# Side chains at the interface of a nanobody and a Rieske protein

The target is a Rieske domain-containing protein from unclassified Mycoplasmatota, possibly just one domain of it.

Target sequence: MLQYACDLSTLQSKNKVRLMINNRPVLLVISDGLPFAIADKCPHQGYSLFTGKYDNGIIACKEHGLQIDVRTGKIVNPLKAAALRMDESEHTIKTYELFVENDKVYFVL

Starting nanobody, the binder, numbered sequentially along its chain: QVQLVESGGGLVQAEGSLRLSCLVSGDVSSLNNVGWYRQAPGKQREFVARIYWGDYKEYADSVRGRFTISKDNSKKTLYLQMGSLQPEDTAVYYCRLIRRRIYWGQGTQVTVSS

This is the structural model for those sequences.
Amino acid sequence: MLQYACDLSTLQSKNKVRLMINNRPVLLVISDGLPFAIADKCPHQGYSLFTGKYDNGIIACKEHGLQIDVRTGKIVNPLKAAALRMDESEHTIKTYELFVENDKVYFVL
Amino acid sequence: QVQLVESGGGLVQAEGSLRLSCLVSGDVSSLNNVGWYRQAPGKQREFVARIYWGDYKEYADSVRGRFTISKDNSKKTLYLQMGSLQPEDTAVYYCRLIRRRIYWGQGTQVTVSS
């Protein structure tokens, strides 16, 4: 099922957008001109990632500095995760597949 | 009306190789959003590999370095080259295309014996 998210041009202009899918917050971002989507929930303590620093494919959680690859949902600074005593199961957050057609971005659910 | 037909599955020994094909028929000019998924008995269908935006390739961690996705737009065919096969790769493999809606093939069985 394809579910409309936002216009691609809007996402490209804002670089990141937060929205809700099935009552779950999702962060949409642009990396190298392409859109990506991850759960807007830091895997450590669940804080929103939207307010964190974003630099071309890496979003940093504002609270403890975990860095997540938006393409894979994986933590890319594992020493920080170890210092926070995170379980292996907490090292990946949900990603959402996207499809783009005619300047519209859709979730592939 | 778009149809996807997989082929190339079969029985192979561990460490062996197979090449899957997916022929796309119908009103499709290019293979821009295509991929391979698989489903083992009693498990959910899982992502294997896909091509986004015409060129961008993505692989599941479990197959990265062993599988290669490719396409031939002139033959309207999607391929999956599978190397270093292991018993846990045993599954029905499905091709998928997205164009206005999601299209699935019927699947082809891959069985890897130990």

Nothing here rests on measured binding: every structure and every effect is a prediction.

## 1. I102W

Binder I102, in CDR3, has no assignable contacts because the starting design has no reliable pose. What does tryptophan do here?

Prediction: Predicted affinity is lower. The mutant also lacks a reliable pose, so contacts cannot explain the drop. The starting sequence remains the working design.

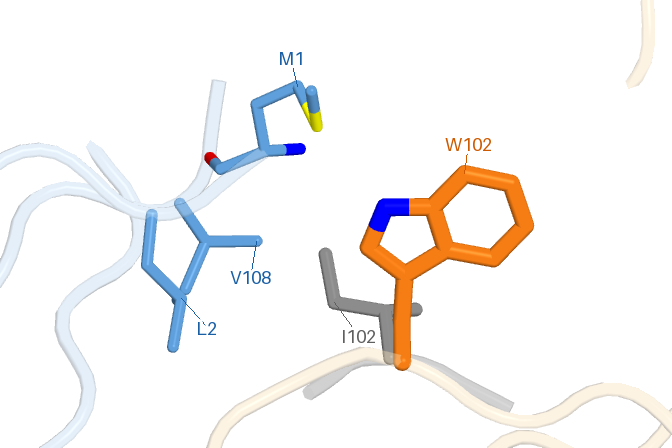
I102W near target M1, L2 and V108, with the old side chain gray, the new one orange and target residues blue. Each close-up shows one of several predicted models, with close polar atoms joined by dashes; the description keeps to bonds found in a majority of the models.

## 2. N33H

Binder N33, in CDR1, likewise has no known partners. What follows from replacing its amide with a histidine ring?

Prediction: Predicted affinity is much higher, and this mutant becomes the working design. A credible pose emerges, with H33 hydrogen bonding to target E97 and lying against E97 and F99. Histidine probably suits the spot because it combines polar nitrogens with a flat packing surface.

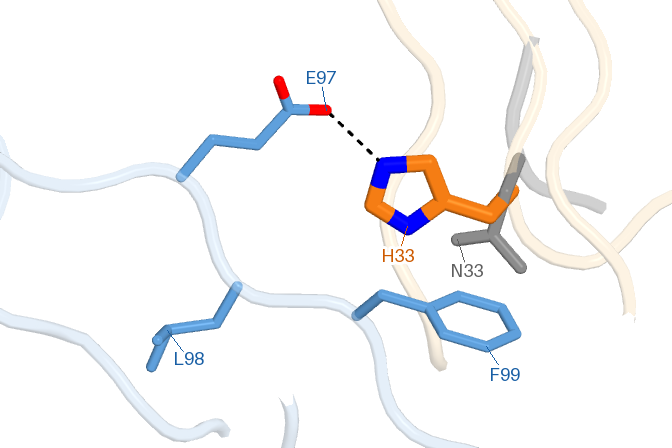
N33H with target E97, L98 and F99.

## 3. R96Y

Binder R96, in CDR3, forms a salt bridge with target E97. How does tyrosine fare in its place?

Prediction: The mutant has much lower predicted affinity and no dependable pose, so it is set aside. Tyrosine can donate a hydrogen bond but has no positive charge, which the glutamate likely calls for.

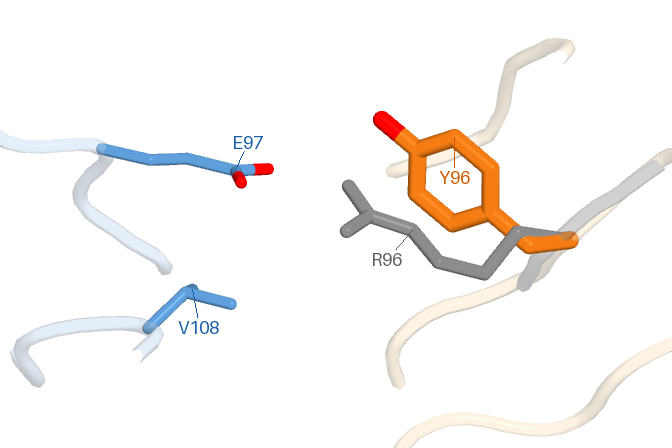
R96Y overlaid on the earlier pose, with target E97 and V108.

## 4. R100L

Binder R100, in CDR3, only grazes target L2, F99 and E101. What happens when it becomes leucine?

Prediction: Predicted affinity is much lower, the pose becomes uncertain, and R100 stays. Such light contacts do not explain so large a loss, though attraction to the negative charge of target E101 may contribute.

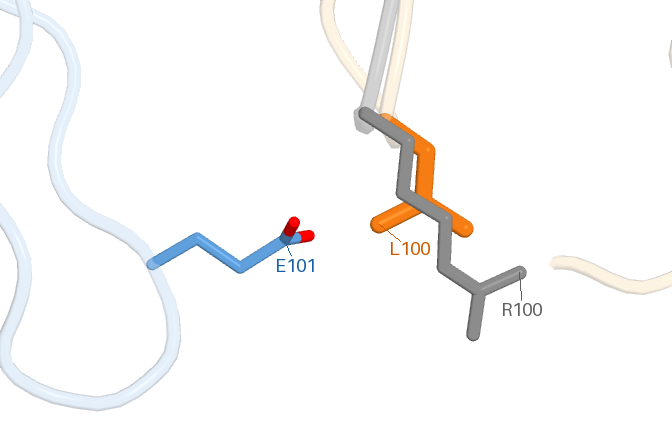
R100L overlaid on the earlier pose, with target E101.

## 5. Y56E

Binder Y56, in CDR2, rests against target L34, F36 and R71. What is the effect of a glutamate here?

Prediction: With glutamate, predicted affinity is much lower, and the working design is unchanged. E56 finds no lasting partner, the pose shifts, and binder W53 loses contact with target L8. Although glutamate could in principle pair with R71, this patch seems to need a ring that covers the leucine and phenylalanine.

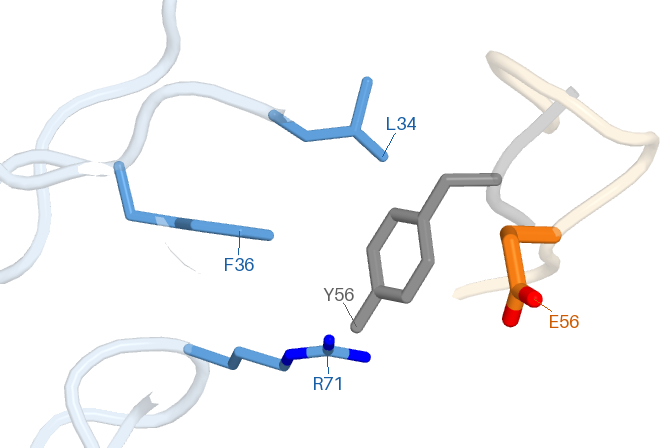
Y56E with target L34, F36 and R71.

## 6. W53Y

Binder W53, in CDR2, sits against target L8, L34, P35 and V100. How does a smaller aromatic side chain compare?

Prediction: Predicted affinity is higher, and W53Y joins N33H in the working design. Y53 reaches the same hydrophobic residues, while neighbouring binder Y52 gains contact with target F36. The smaller ring may fill the patch while giving the loop room to settle.

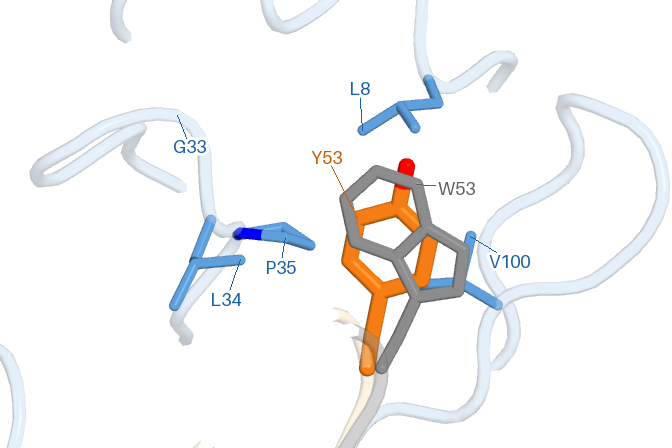
W53Y with target L8, L34, P35 and V100.

## 7. R50F

Binder R50, in CDR2, lies against target E97 and forms a salt bridge with it. What does phenylalanine do in this position?

Prediction: The substitution gives much lower predicted affinity and leaves no reliable pose, so it is dropped. Phenylalanine offers packing surface but neither charge nor hydrogen bonds. Target E97 apparently needs R50 as a partner even with binder R96 present.

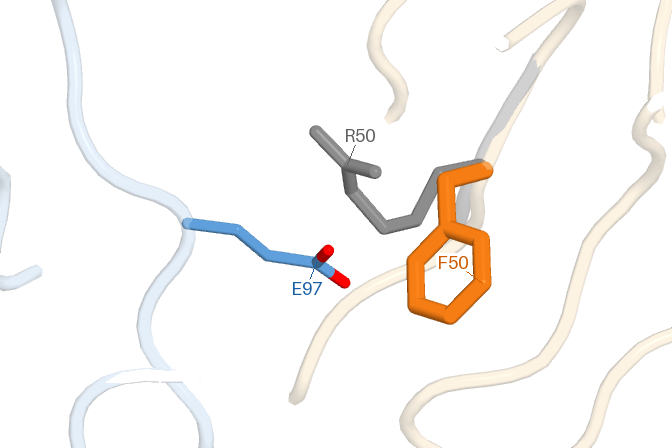
R50F overlaid on the earlier pose, with target E97.

## 8. R96K

Binder R96 pairs with target E97 from CDR3. How does lysine, which is also positive, compare?

Prediction: Predicted affinity is lower, though the loss is smaller than with tyrosine, and arginine is retained. K96 still forms the salt bridge, so that contact alone does not explain the difference. Arginine's broad guanidinium group may engage the carboxylate better than lysine's amine.

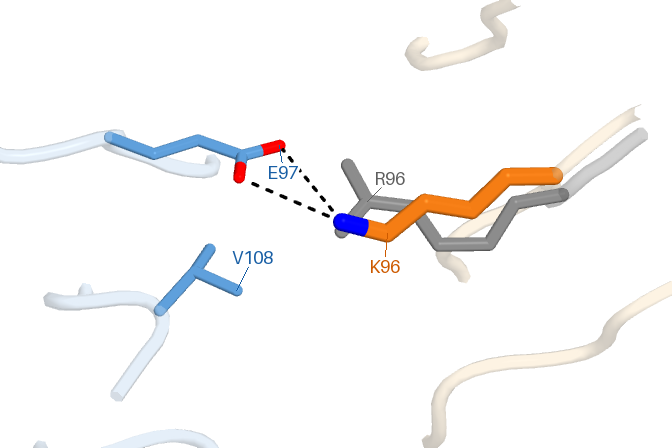
R96K with target E97 and V108.

## 9. I102S

In the working design, binder I102 of CDR3 brushes target M1 and V108. What comes of a small, polar serine?

Prediction: For this mutant, predicted affinity is much lower, and I102 stays. S102 holds no stable target contact, and binder Y52 and I98 lose their packing against target F36 and L2, respectively. Isoleucine may support the shape of the loop. Since tryptophan also fared worse, the right size could matter as well as hydrophobicity.

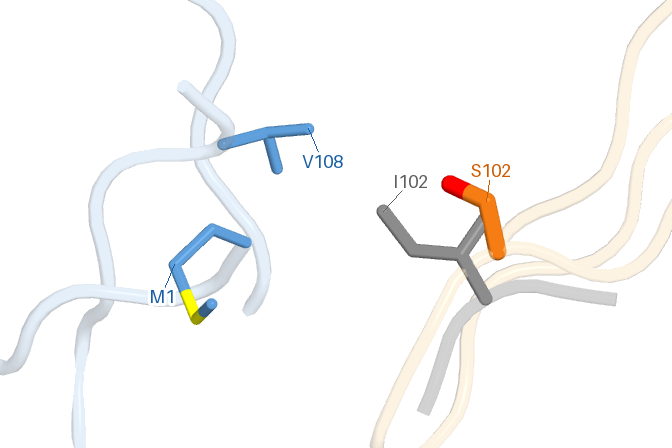
I102S with target M1 and V108.

## 10. R96E

Binder R96 supplies a positive charge to its salt bridge with target E97. What if that charge is reversed?

Prediction: Predicted affinity is much lower, with no trustworthy pose, and the working design stands. Glutamate would put a negative charge beside target E97, probably turning attraction into repulsion.

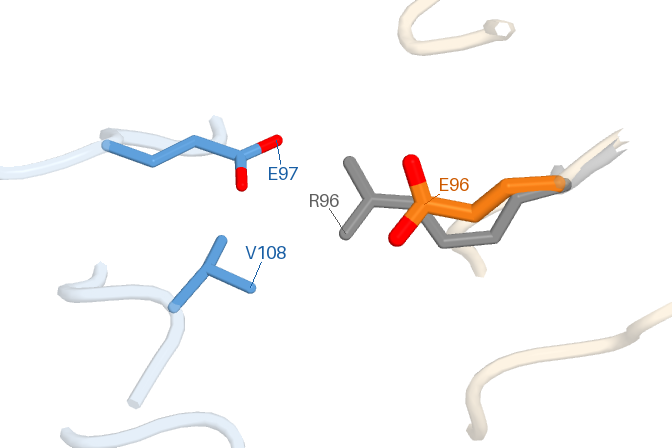
R96E overlaid on the earlier pose, with target E97 and V108.

## 11. Y52D

Binder Y52, in CDR2, hydrogen bonds to the backbone of target P35 and packs against P35, F36 and L98. How does aspartate fare here?

Prediction: Aspartate brings much lower predicted affinity and an unresolved pose, so Y52 is kept. A short, charged side chain likely cannot cover this hydrophobic surface or reproduce the tyrosine's backbone hydrogen bond.

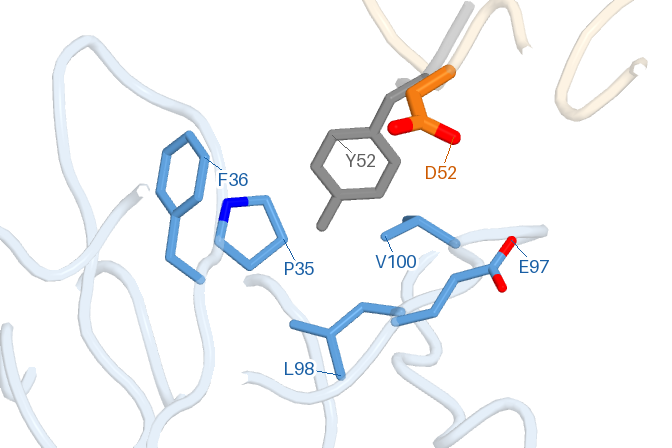
Y52D with target P35, F36, E97, L98 and V100.

## 12. R96P

Binder R96 reaches from the base of CDR3 to its salt-bridge partner, target E97. What does proline do there?

Prediction: Predicted affinity is much lower, no convincing pose is found, and the mutant is discarded. Proline may distort the backbone, but it also lacks positive charge, as do tyrosine and glutamate. That shared feature is the simplest explanation for their large losses.

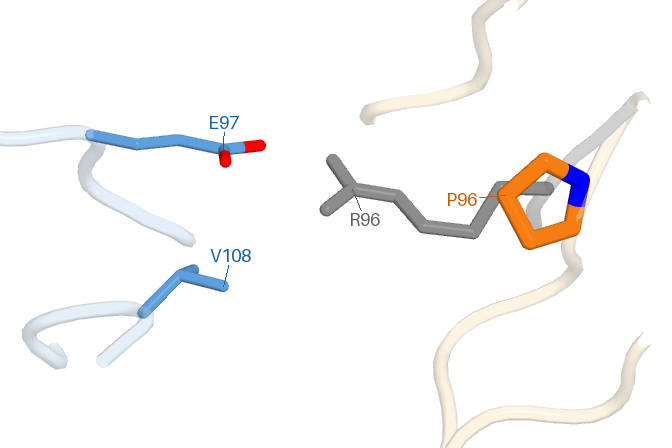
R96P overlaid on the earlier pose, with target E97 and V108.

## 13. G54D

Binder G54, in CDR2, makes only glancing contact with target L34. What is the effect of adding an aspartate side chain?

Prediction: The result is much lower predicted affinity, without a reliable pose, and glycine stays. The faint original contact does not account for this. One possibility is that negative charge is unwelcome beside target L34 and the nearby acidic D32.

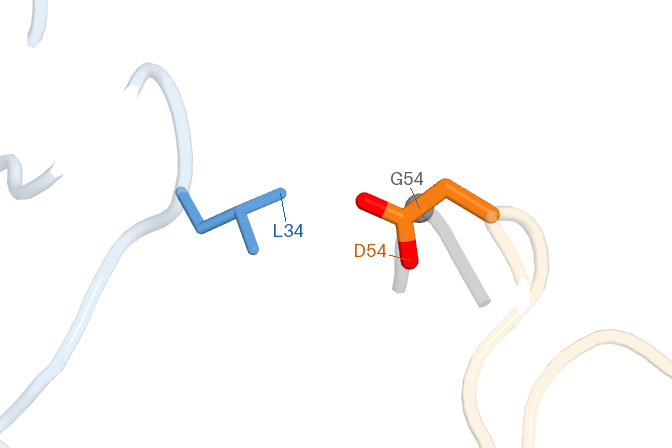
G54D overlaid on the earlier pose, with target L34.

## 14. Y53T

Binder Y53, in CDR2, covers target L8, L34, P35 and V100. What happens with the smaller threonine?

Prediction: Predicted affinity is lower, so Y53 remains. T53 merely skims target L34 and V100, and binder Y52 loses its hydrogen bond to the P35 backbone and its packing on P35 and F36. Threonine seems too short to span the patch and hold its neighbour in place. Tyrosine appears the best fit of the sizes tried.

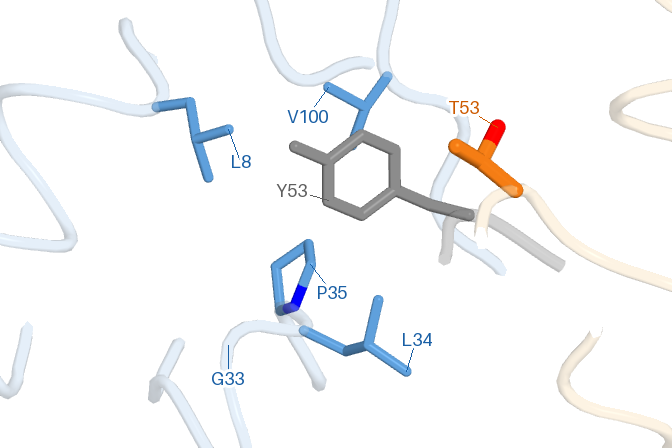
Y53T with target L8, L34, P35 and V100.

## 15. I98V

Binder I98, in CDR3, packs against target L2, F99 and V108. What does trimming it to valine do?

Prediction: Valine gives higher predicted affinity, and the working design now carries N33H, W53Y and I98V. V98 packs only against target F99. Elsewhere, binder H33 gains a hydrogen bond to the backbone of target L98, and binder Y56 gains one to target R71. The shorter side chain may let the binder seat better, even though binder R64 now lies near the like-charged target K74.

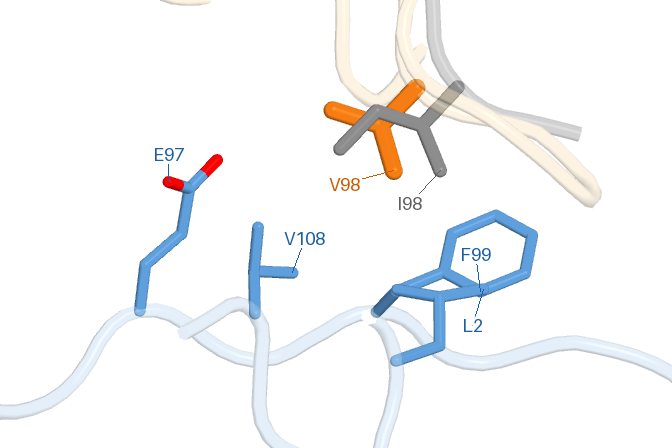
I98V with target L2, E97, F99 and V108.

## 16. G54R

Binder G54, in CDR2, lightly touches target L34. How does a long, positive arginine fare here?

Prediction: Predicted affinity is essentially unchanged, and the working design keeps glycine. R54 lies against target L34 and binder V98 picks up contact with target V108, with no net benefit. Because a large side chain fits, the loss with aspartate more likely reflects its charge than crowding.

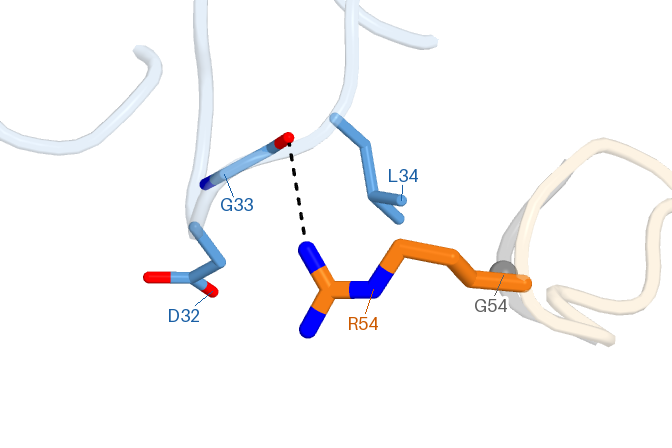
G54R with target D32, G33 and L34.

## 17. R96K

Binder R96 still forms its salt bridge with target E97. How does lysine compare now that the binder carries V98?

Prediction: Again predicted affinity is lower, and R96 stays. K96 keeps the salt bridge, binder H33 and Y37 gain hydrogen bonds to target E97, and binder R64 moves away from target K74. However, H33, now packed against E97, gives up its hydrogen bonds to the backbone of target L98 and V100. Arginine may hold a geometry that favors those backbone bonds.

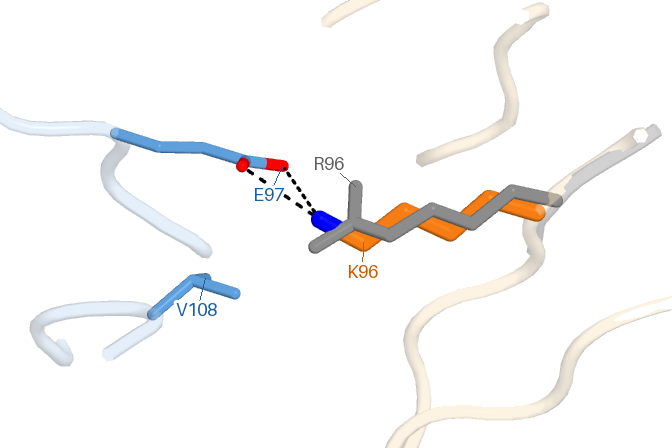
R96K with target E97 and V108.

## 18. H33N

Binder H33, in CDR1, hydrogen bonds to the backbone of target L98 and V100 and rests on F99. What does restoring the original asparagine do?

Prediction: The reversion has lower predicted affinity, so histidine is kept. N33 retains the L98 bond and F99 contact but not the V100 bond. Binder Y56 also loses its hydrogen bond to target R71, while binder R100 gains a salt bridge with target E101. Histidine probably spans this stretch of backbone better than the shorter amide.

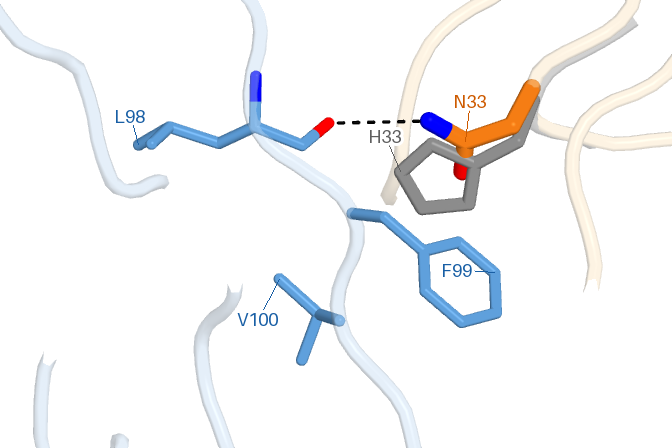
H33N with target L98, F99 and V100.

## What this target wants from a binder

The best design carries N33H, W53Y and I98V. Its predicted affinity is much higher than that of the start, and its interface is modelled with confidence.

Final sequence: QVQLVESGGGLVQAEGSLRLSCLVSGDVSSLNHVGWYRQAPGKQREFVARIYYGDYKEYADSVRGRFTISKDNSKKTLYLQMGSLQPEDTAVYYCRLVRRRIYWGQGTQVTVSS

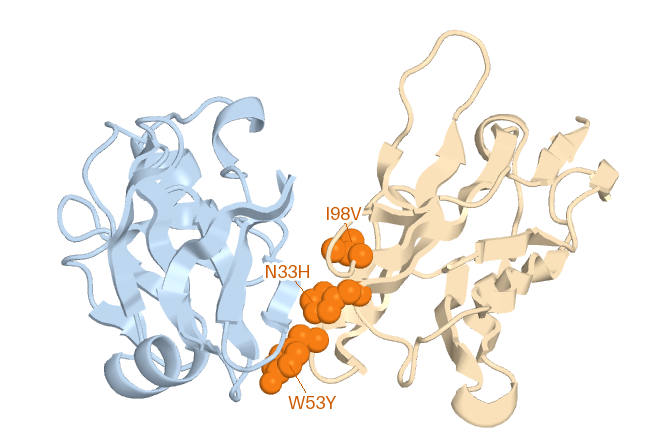
The whole final complex, with the target pale blue, the binder pale orange and the side chains that differ from the start as orange spheres.

The predictions favor arginines at binder positions 50 and 96, both paired with target E97, and histidine at 33 to bond with the backbone of target L98 and V100. They favor tyrosines at binder 52, 53 and 56 to cover the hydrophobic surface of target L8, L34, P35, F36, L98 and V100, with added hydrogen bonds to the P35 backbone and R71. At binder 98, valine is preferred to isoleucine against target F99. Binder R99 also packs on F99, and framework D61 pairs with target K74, but neither position was varied.

The predictions argue against removing the positive charge at binder 50 or 96, and even against lysine at 96. They disfavor acidic residues at 52, 54 and 56, and tryptophan or threonine in place of tyrosine at 53. They also favor keeping binder R100 and I102, whose light contacts understate the predicted cost of replacing them.